Scientist: A phenylalanine on one of the target's helices sits between both helices of our 75-residue minibinder. The target is an ArsR/SmtB family transcription factor from Alicyclobacillus macrosporangiidus.

Target: MEELQVLDPAATRPLFQRYAVKFKALSDDKRLQILYELGRRGETCVCDLQDALDIPQSSLSYHLKVLVDAGLIHRETRGTWSYYRIDATAVGALLSEQLCSVFQPGGCCEEPPDRNG

Starting binder: MPEEEEGLSEEERERLRLKLLARMSRMMNRLAEMAELMEEFAEEMPNSESAEAFAEVFEEMFEEMEELAEEMAEL

This is the structural model for those sequences.
Amino acid sequence: MEELQVLDPAATRPLFQRYAVKFKALSDDKRLQILYELGRRGETCVCDLQDALDIPQSSLSYHLKVLVDAGLIHRETRGTWSYYRIDATAVGALLSEQLCSVFQPGGCCEEPPDRNG
Amino acid sequence: MPEEEEGLSEEERERLRLKLLARMSRMMNRLAEMAELMEEFAEEMPNSESAEAFAEVFEEMFEEMEELAEEMAEL
């Protein structure tokens, strides 16, 4: 959020491109519901998400891929099952602290300092 | 004045929560569109005045979403 204030446009163009991708990934009712459920449940398999959401499995898989490709959630395969969780650092870098708490109980503030890099 | 939290079942809370998330998704779309415009302007017109105007709009949109987040926290 603070990265948007008074920045050199030429130096910030790649940043806005990344923001646009991430906000677009969040600009869908179902994807926000998925993010909310992941925050409440923590690491969750696709089957548990499908039980919690009223959408077809193929639609759920598509939405999860969009969120993974945007870097907002992590996918990990264990055996034949895929597990998903919120990337709290990525969400915290995108949203304000208060807004992030909607999707990550306990907030994302403690995650930004642990960011890779 | 009625007591909102005592009058809401878990089903009603979930329904309201979903409505608030839907409003947030629409705000996210507006932010995505604004970010795309800023990317386009940064490429065509290096103008700090435009960047400041976009930052102000971003801040207003985040303030609106923070109000929604406060409503969700009360559910």

Colleague: That is the target's Phe23. All structures and binding outcomes here are computed rather than measured.

Scientist: The starting binder is our baseline. Is Arg17Asn/Ala55Leu/Glu66Met an upgrade or a downgrade?

Colleague: A large predicted downgrade, with no reliable binding arrangement. Arg17 hydrogen-bonds to target Tyr36, and Glu66 to target Ser96 and Gln98, while Ala55 has no lasting contact. Shortening one polar side chain and making the other hydrophobic may remove both anchors.

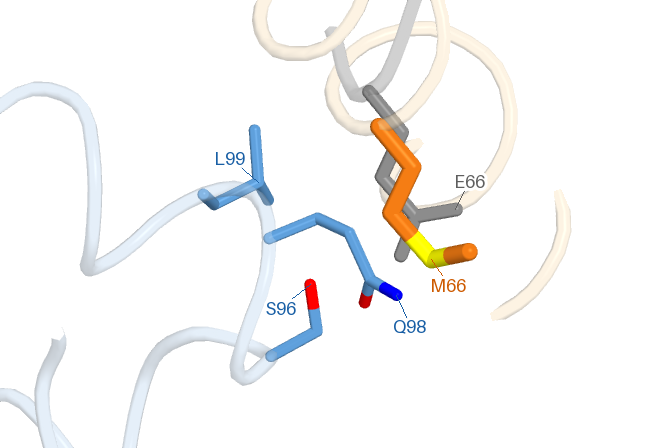
Glu66Met beside target Ser96, Gln98 and Leu99, with the old side chain gray, the new orange and target residues blue. In every panel, a dashed line is a polar contact in that particular model; the text counts only contacts that most of the models share.

Scientist: Would Ala69Leu/Glu70Tyr be expected to raise or lower binding?

Colleague: Lower it sharply, by the prediction. In the baseline's second helix, Ala69 rests against target Leu99 and Glu70 hydrogen-bonds to target Gln98. The variant finds no convincing placement, perhaps because the bulkier pair crowds this surface.

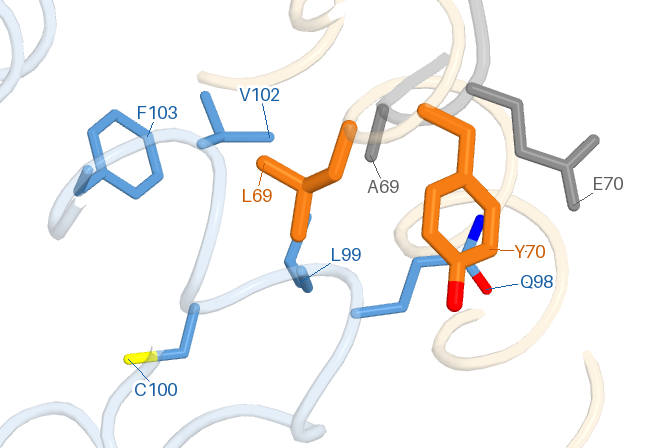
Ala69Leu/Glu70Tyr overlaid on the earlier pose, near target Gln98, Leu99 and Val102.

Scientist: Is Ala22Asn/Glu36Tyr a poorer predicted binder than the baseline?

Colleague: Yes, far poorer in the prediction. Asn22 moves closer to target Asp29, but Tyr36 trades the glutamate's salt bridge with target Lys24 for packing against target Ala20. The lost charge pair is a plausible cause.

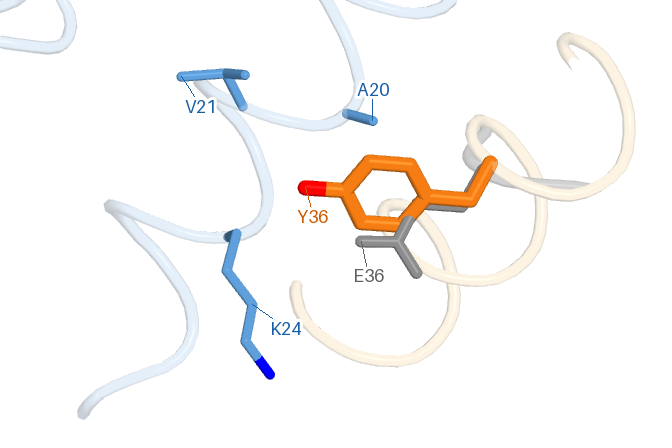
Glu36Tyr beside target Ala20 and Lys24.

Scientist: Does Arg17Leu/Ala42Val/Phe62Glu damage modelled binding?

Colleague: It does; predicted binding suffers badly, and the pose becomes uncertain. Leucine cannot make Arg17's hydrogen bond, and valine adds bulk by target Arg13. Phe62 nestles among target Phe23, Leu95 and Leu99, where burying a charge would probably be costly.

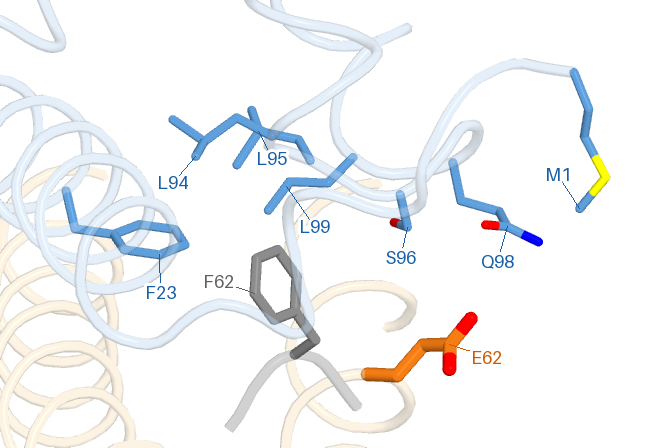
Phe62Glu beside target Phe23, Leu95 and Leu99.

Scientist: Is Asn47Phe/Ala51Tyr/Phe62Tyr expected to favour binding or disfavour it?

Colleague: Neither, the predictions suggest, so the baseline stays. Tyr62 keeps the ring's hydrophobic partners and hydrogen-bonds to the backbone of target Leu94. Phe47 newly reaches target Val6, Leu7 and Thr12, while Tyr51 only grazes target Phe16. The added contacts bring no evident gain.

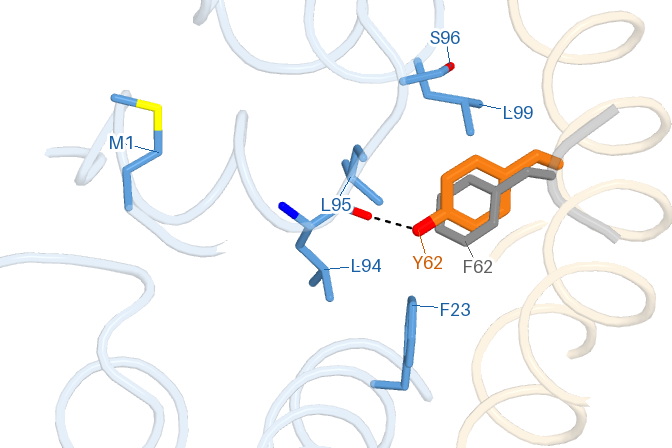
Phe62Tyr beside target Phe23, Leu94, Leu95 and Leu99.

Scientist: How does Ala35Val/Ala51His change computed affinity?

Colleague: It lowers predicted affinity. Ala35, in the first helix, fits against target Tyr19 and Ala20; valine also reaches target Phe16 and Phe23. His51 remains peripheral. A branched side chain may fit this tight spot poorly, and valine is a weaker helix former.

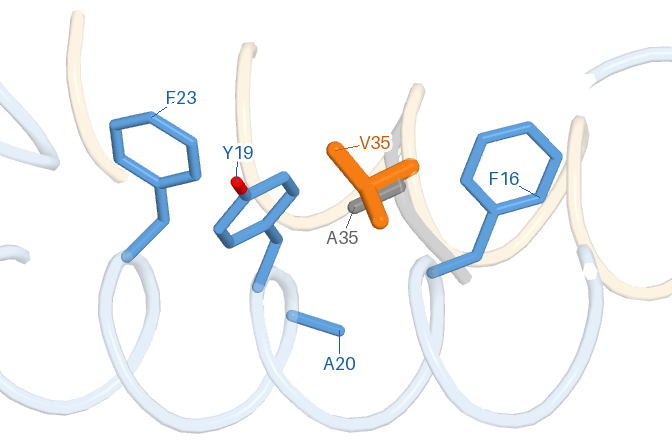
Ala35Val among target Phe16, Tyr19, Ala20 and Phe23.

Scientist: Is Ser25Tyr/Glu36Trp/Glu66Asp an upgrade or a downgrade?

Colleague: A steep predicted downgrade, without a dependable pose. Ser25 lies against the target's Ser27–Asp28 loop and hydrogen-bonds to target Asp29, where tyrosine may be too large. Tryptophan cannot form the salt bridge to target Lys24, and Asp66 shortens the reach toward target Ser96.

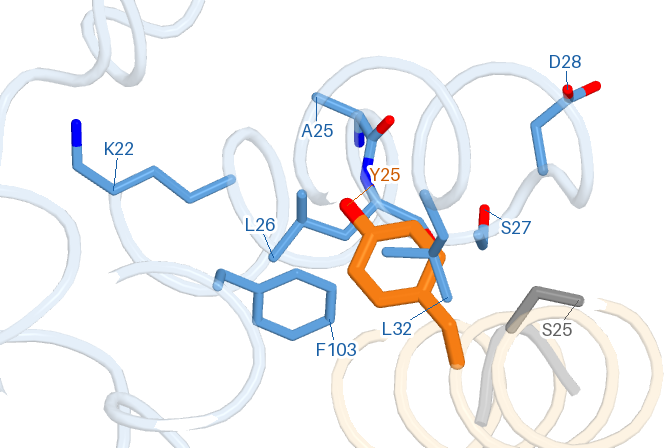
Ser25Tyr overlaid on the earlier pose, near target Ser27, Asp28 and Leu32.

Scientist: Would Leu21Val/Ser25Tyr/Met72Gln be expected to raise or lower binding?

Colleague: Lower it, in the model, and the binder docks differently. Residue 21 leaves target Gln33, Tyr36 and Phe103 for Leu7, and Tyr25 has no stable partner. Residue 72 leaves target Tyr36 and Val102 to hydrogen-bond with Thr12 and the Arg13 backbone. Weaker hydrophobic packing or crowding may dislodge the original arrangement.

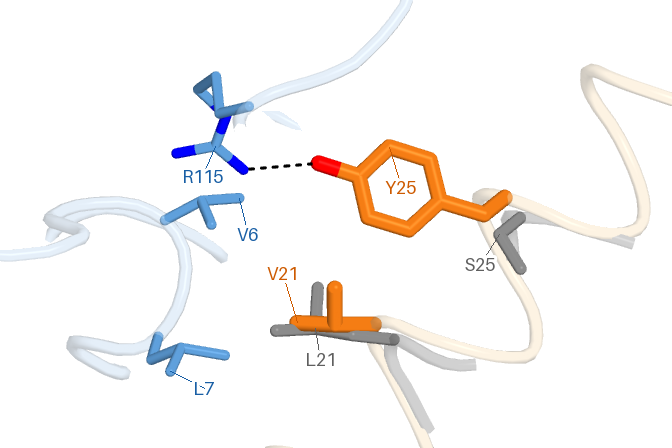
Ser25Tyr and Leu21Val near target Val6 and Leu7, with the old binder overlaid on the new pose.

Scientist: Is Arg17Glu/Leu18Arg/Glu43Phe a poorer predicted binder?

Colleague: Yes, much poorer as modelled, with no clear placement. Arg17 lies near target Arg40, so reversing its charge looks attractive, but puts the bond to target Tyr36 at risk. Leu18's packing on target Gln33 and Glu43's glancing contact with target Arg13 are also at stake.

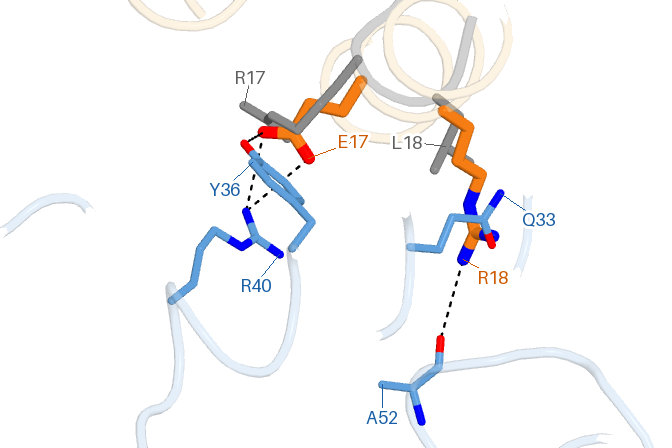
Arg17Glu/Leu18Arg near target Gln33, Tyr36 and Arg40.

Scientist: Does Ala35Thr/Met65Trp/Glu66Ser damage modelled binding?

Colleague: It does; predicted binding drops heavily and no pose is trustworthy. Threonine puts a polar branch by target Tyr19 and Ala20, tryptophan may overfill Met65's place against target Leu99, and serine lacks Glu66's reach toward target Ser96. Any could contribute.

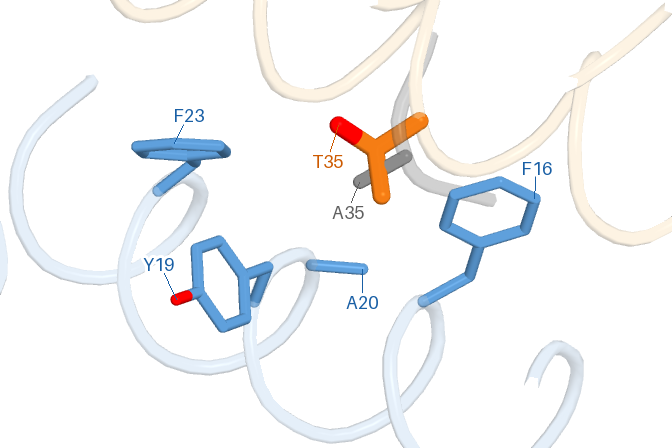
Ala35Thr among target Phe16, Tyr19, Ala20 and Phe23.

Scientist: Is Glu66Val/Glu70Asp expected to favour binding or disfavour it?

Colleague: The prediction strongly disfavours it, leaving the complex ill-defined. The glutamates hydrogen-bond to target Ser96 and Gln98. Valine's side chain cannot, and aspartate may fall short at position 70.

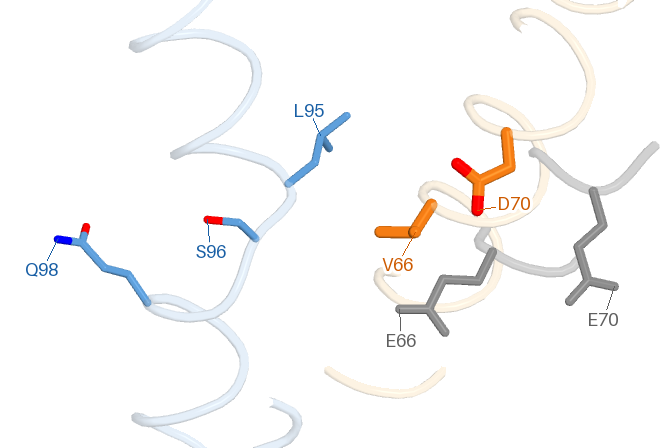
Glu66Val/Glu70Asp near target Ser96 and Gln98.

Scientist: How does Met28Gln/Ala55Asn/Glu59Asp change computed affinity?

Colleague: It is predicted to lower it greatly; the binder finds no assured position. Only Met28 has steady contacts, with target Phe23, Leu26 and Ser27, and a polar amide may suit that largely hydrophobic patch poorly. The other mutations could weaken the second helix.

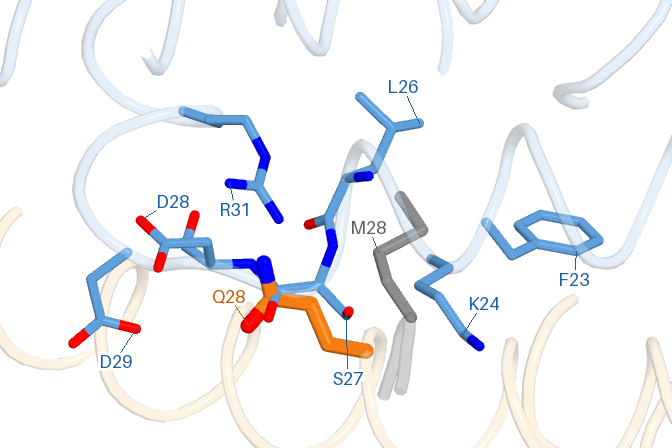
Met28Gln overlaid on the earlier pose, near target Phe23, Leu26 and Ser27.

Scientist: Is Met65Gln/Ala73Arg an upgrade or a downgrade?

Colleague: A predicted upgrade, and the new baseline. Gln65 keeps methionine's contact with target Leu99, adds target Leu95 and Ser96, and hydrogen-bonds to the Ser96 backbone. Arg73 only brushes target Gln98 and Val102. An amide suits exposed loop backbone, which may explain the gain, though neither mutation is tested alone.

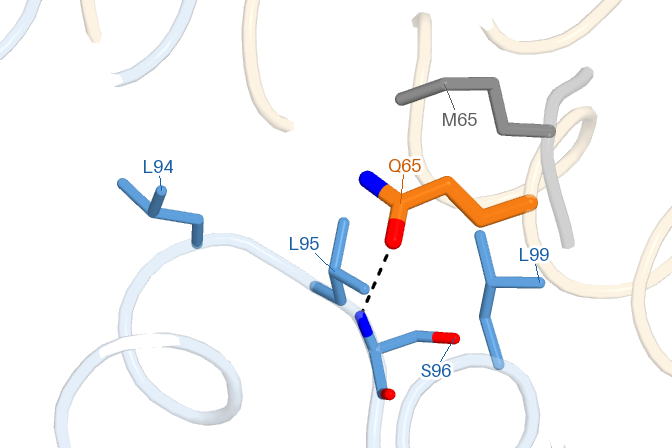
Met65Gln beside target Leu95, Ser96 and Leu99.

Scientist: Would Met38Phe/Val57Ala/Ala69Gly be expected to raise or lower binding?

Colleague: Raise it, by the prediction, so all three are carried forward. Phe38 meets target Phe16 as methionine does, now ring against ring, and Ala57 stays off the interface. Gly69 largely gives up alanine's packing on target Gln98 and Leu99, while binder Phe62 and Glu66 gain contacts with the target's Leu95–Ser96 loop. The helix may settle closer there.

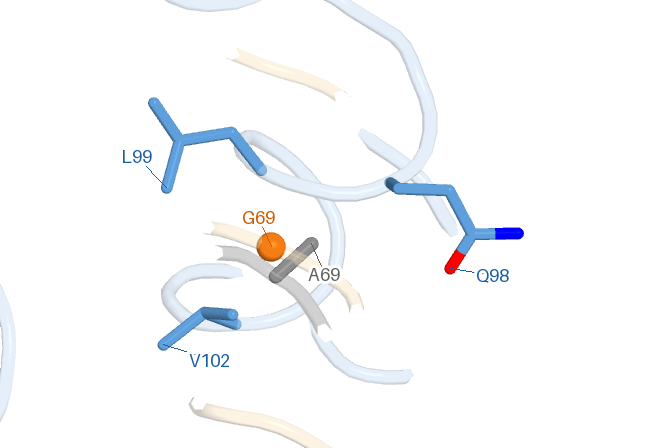
Ala69Gly near target Gln98, Leu99 and Val102.

Scientist: Is Met28Phe/Asn47Ser/Glu66Asp a poorer predicted binder?

Colleague: No, it is a better predicted binder and becomes the baseline. Phe28 retains methionine's partners and adds target Leu32, perhaps filling the patch more fully. Residue 47 moves from target Pro9 to Leu7 and Thr12, hydrogen-bonding to the Val6 backbone. Asp66 loses backbone bonds but keeps a bond to target Ser96, so aspartate is tolerated in this setting.

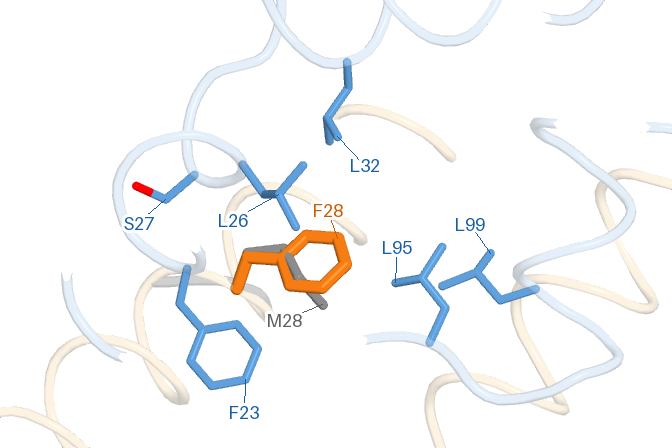
Met28Phe among target Phe23, Leu26, Leu32 and Leu95.

Scientist: Does Glu39Ile/Ser48Glu/Phe62Tyr damage modelled binding?

Colleague: It does; predicted binding suffers. Ile39 adds target Phe16 to its Gln17 contact and Glu48 leans on target Leu7, but Tyr62 loses target Leu95. Binder Ser47 and Gln65 also lose backbone bonds to target Val6 and Leu94. Tyr62 appears in an earlier neutral variant, so it may not be responsible.

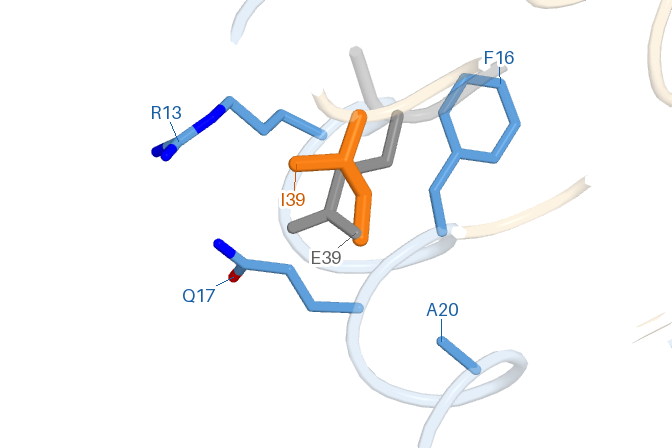
Glu39Ile beside target Phe16 and Gln17.

Scientist: Is Arg17Met/Ser25Ile/Phe28Ile expected to favour binding or disfavour it?

Colleague: It strongly disfavours predicted binding, with no credible pose. The new side chains cannot reproduce the hydrogen bonds to target Tyr36 and Asp29, and isoleucine may fill Phe28's hydrophobic patch less well.

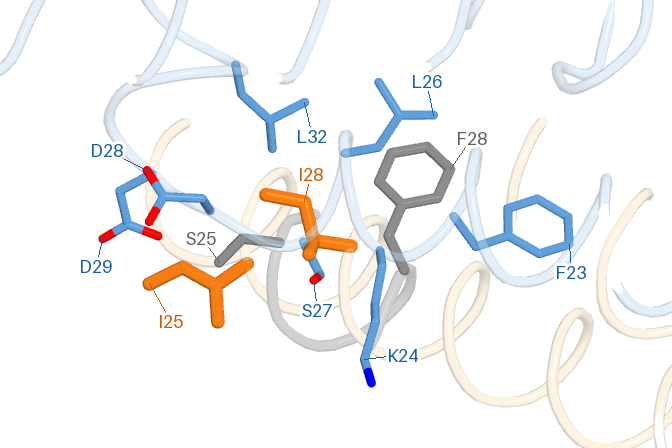
Phe28Ile and Ser25Ile overlaid on the earlier pose, near target Phe23, Leu26 and Asp29.

Scientist: How does Ala51Ile/Phe54Gln change computed affinity?

Colleague: Predicted affinity falls a long way. Phe54 packs against target Phe16 and Tyr19, whereas glutamine holds no contact. Residue 51 shifts from skimming target Thr12 and Phe16 to Pro9, and binder Ser47 loses its bond to target Val6. Losing the aromatic packing may loosen this end.

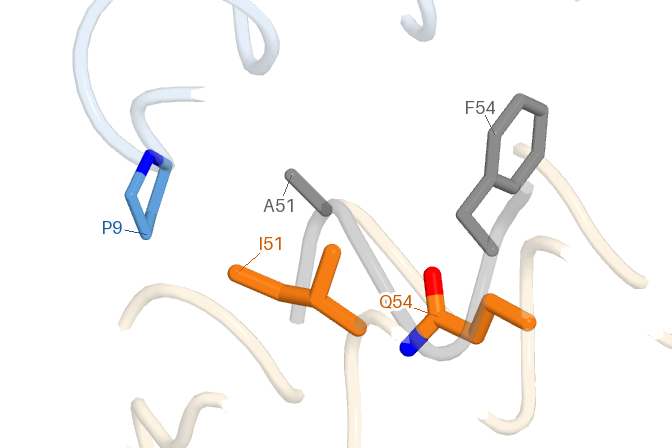
Phe54Gln and Ala51Ile near target Pro9, with the old binder overlaid on the new pose.

Scientist: Is Arg17Val/Leu31Val/Ala35Tyr an upgrade or a downgrade?

Colleague: A predicted downgrade. Val17 touches target Tyr36 without the hydrogen bond, and Val31 still meets target Phe23. Tyr35 adds target Phe16 and Phe23, yet binder Ala42 and Ser47 lose contacts, suggesting that the ring wedges the partners apart.

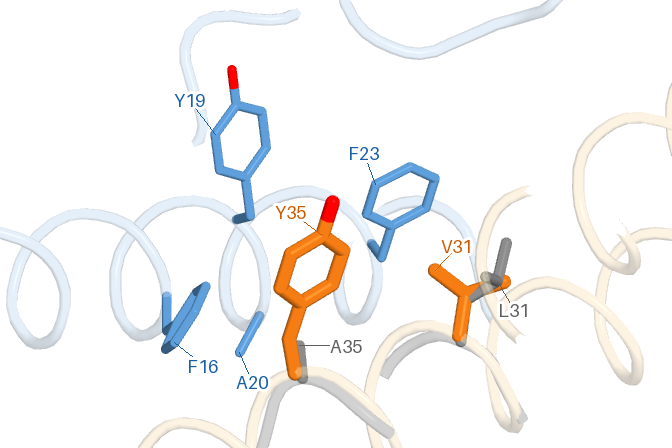
Ala35Tyr and Leu31Val near target Phe16, Tyr19, Ala20 and Phe23.

Scientist: Which design is best overall?

Colleague: The baseline carrying Met28Phe/Met38Phe/Asn47Ser/Val57Ala/Met65Gln/Glu66Asp/Ala69Gly/Ala73Arg. Its modelled interface is confident, and its predicted binding is far better than the starting binder's.

Final binder: MPEEEEGLSEEERERLRLKLLARMSRMFNRLAEMAELFEEFAEEMPSSESAEAFAEAFEEMFEEQDELGEEMREL

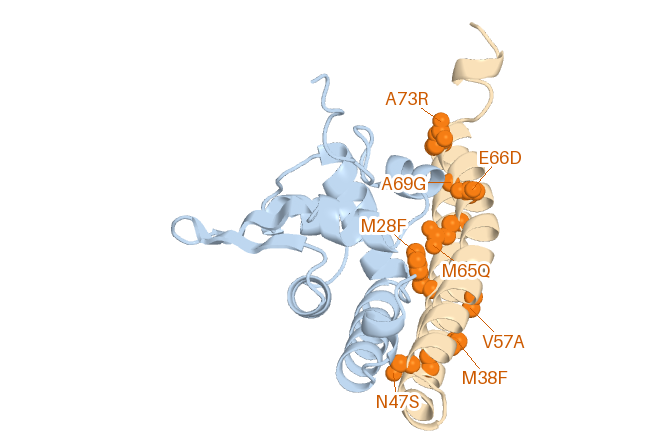
The final complex, with the target pale blue, the binder pale orange and the changed side chains as orange spheres.

Scientist: What does this target want from a binder?

Colleague: The predictions favour a hydrophobic centre with polar anchors, though the grouped mutations leave individual roles inferred. Binder Phe28, Leu31 and Phe58 surround target Phe23, Phe38 and Phe54 cover target Phe16, Phe62 meets target Leu95, and Leu21 meets target Leu32 and Phe103.

Around that centre, they favour binder Arg17 bonding to target Tyr36, Ser25 to target Asp29, Glu36 pairing with target Lys24, and Ser47 bonding to the target's Val6 backbone. Binder Gln65 and an acidic residue at 66 suit the target's Ser96 loop.

They argue against enlarging binder positions 25, 35 and 69, putting polar residues in place of the hydrophobic ones at 28 and 54, burying charge at 62, or trading the anchors for hydrophobic bulk. Extra contacts alone do not reliably improve predicted binding.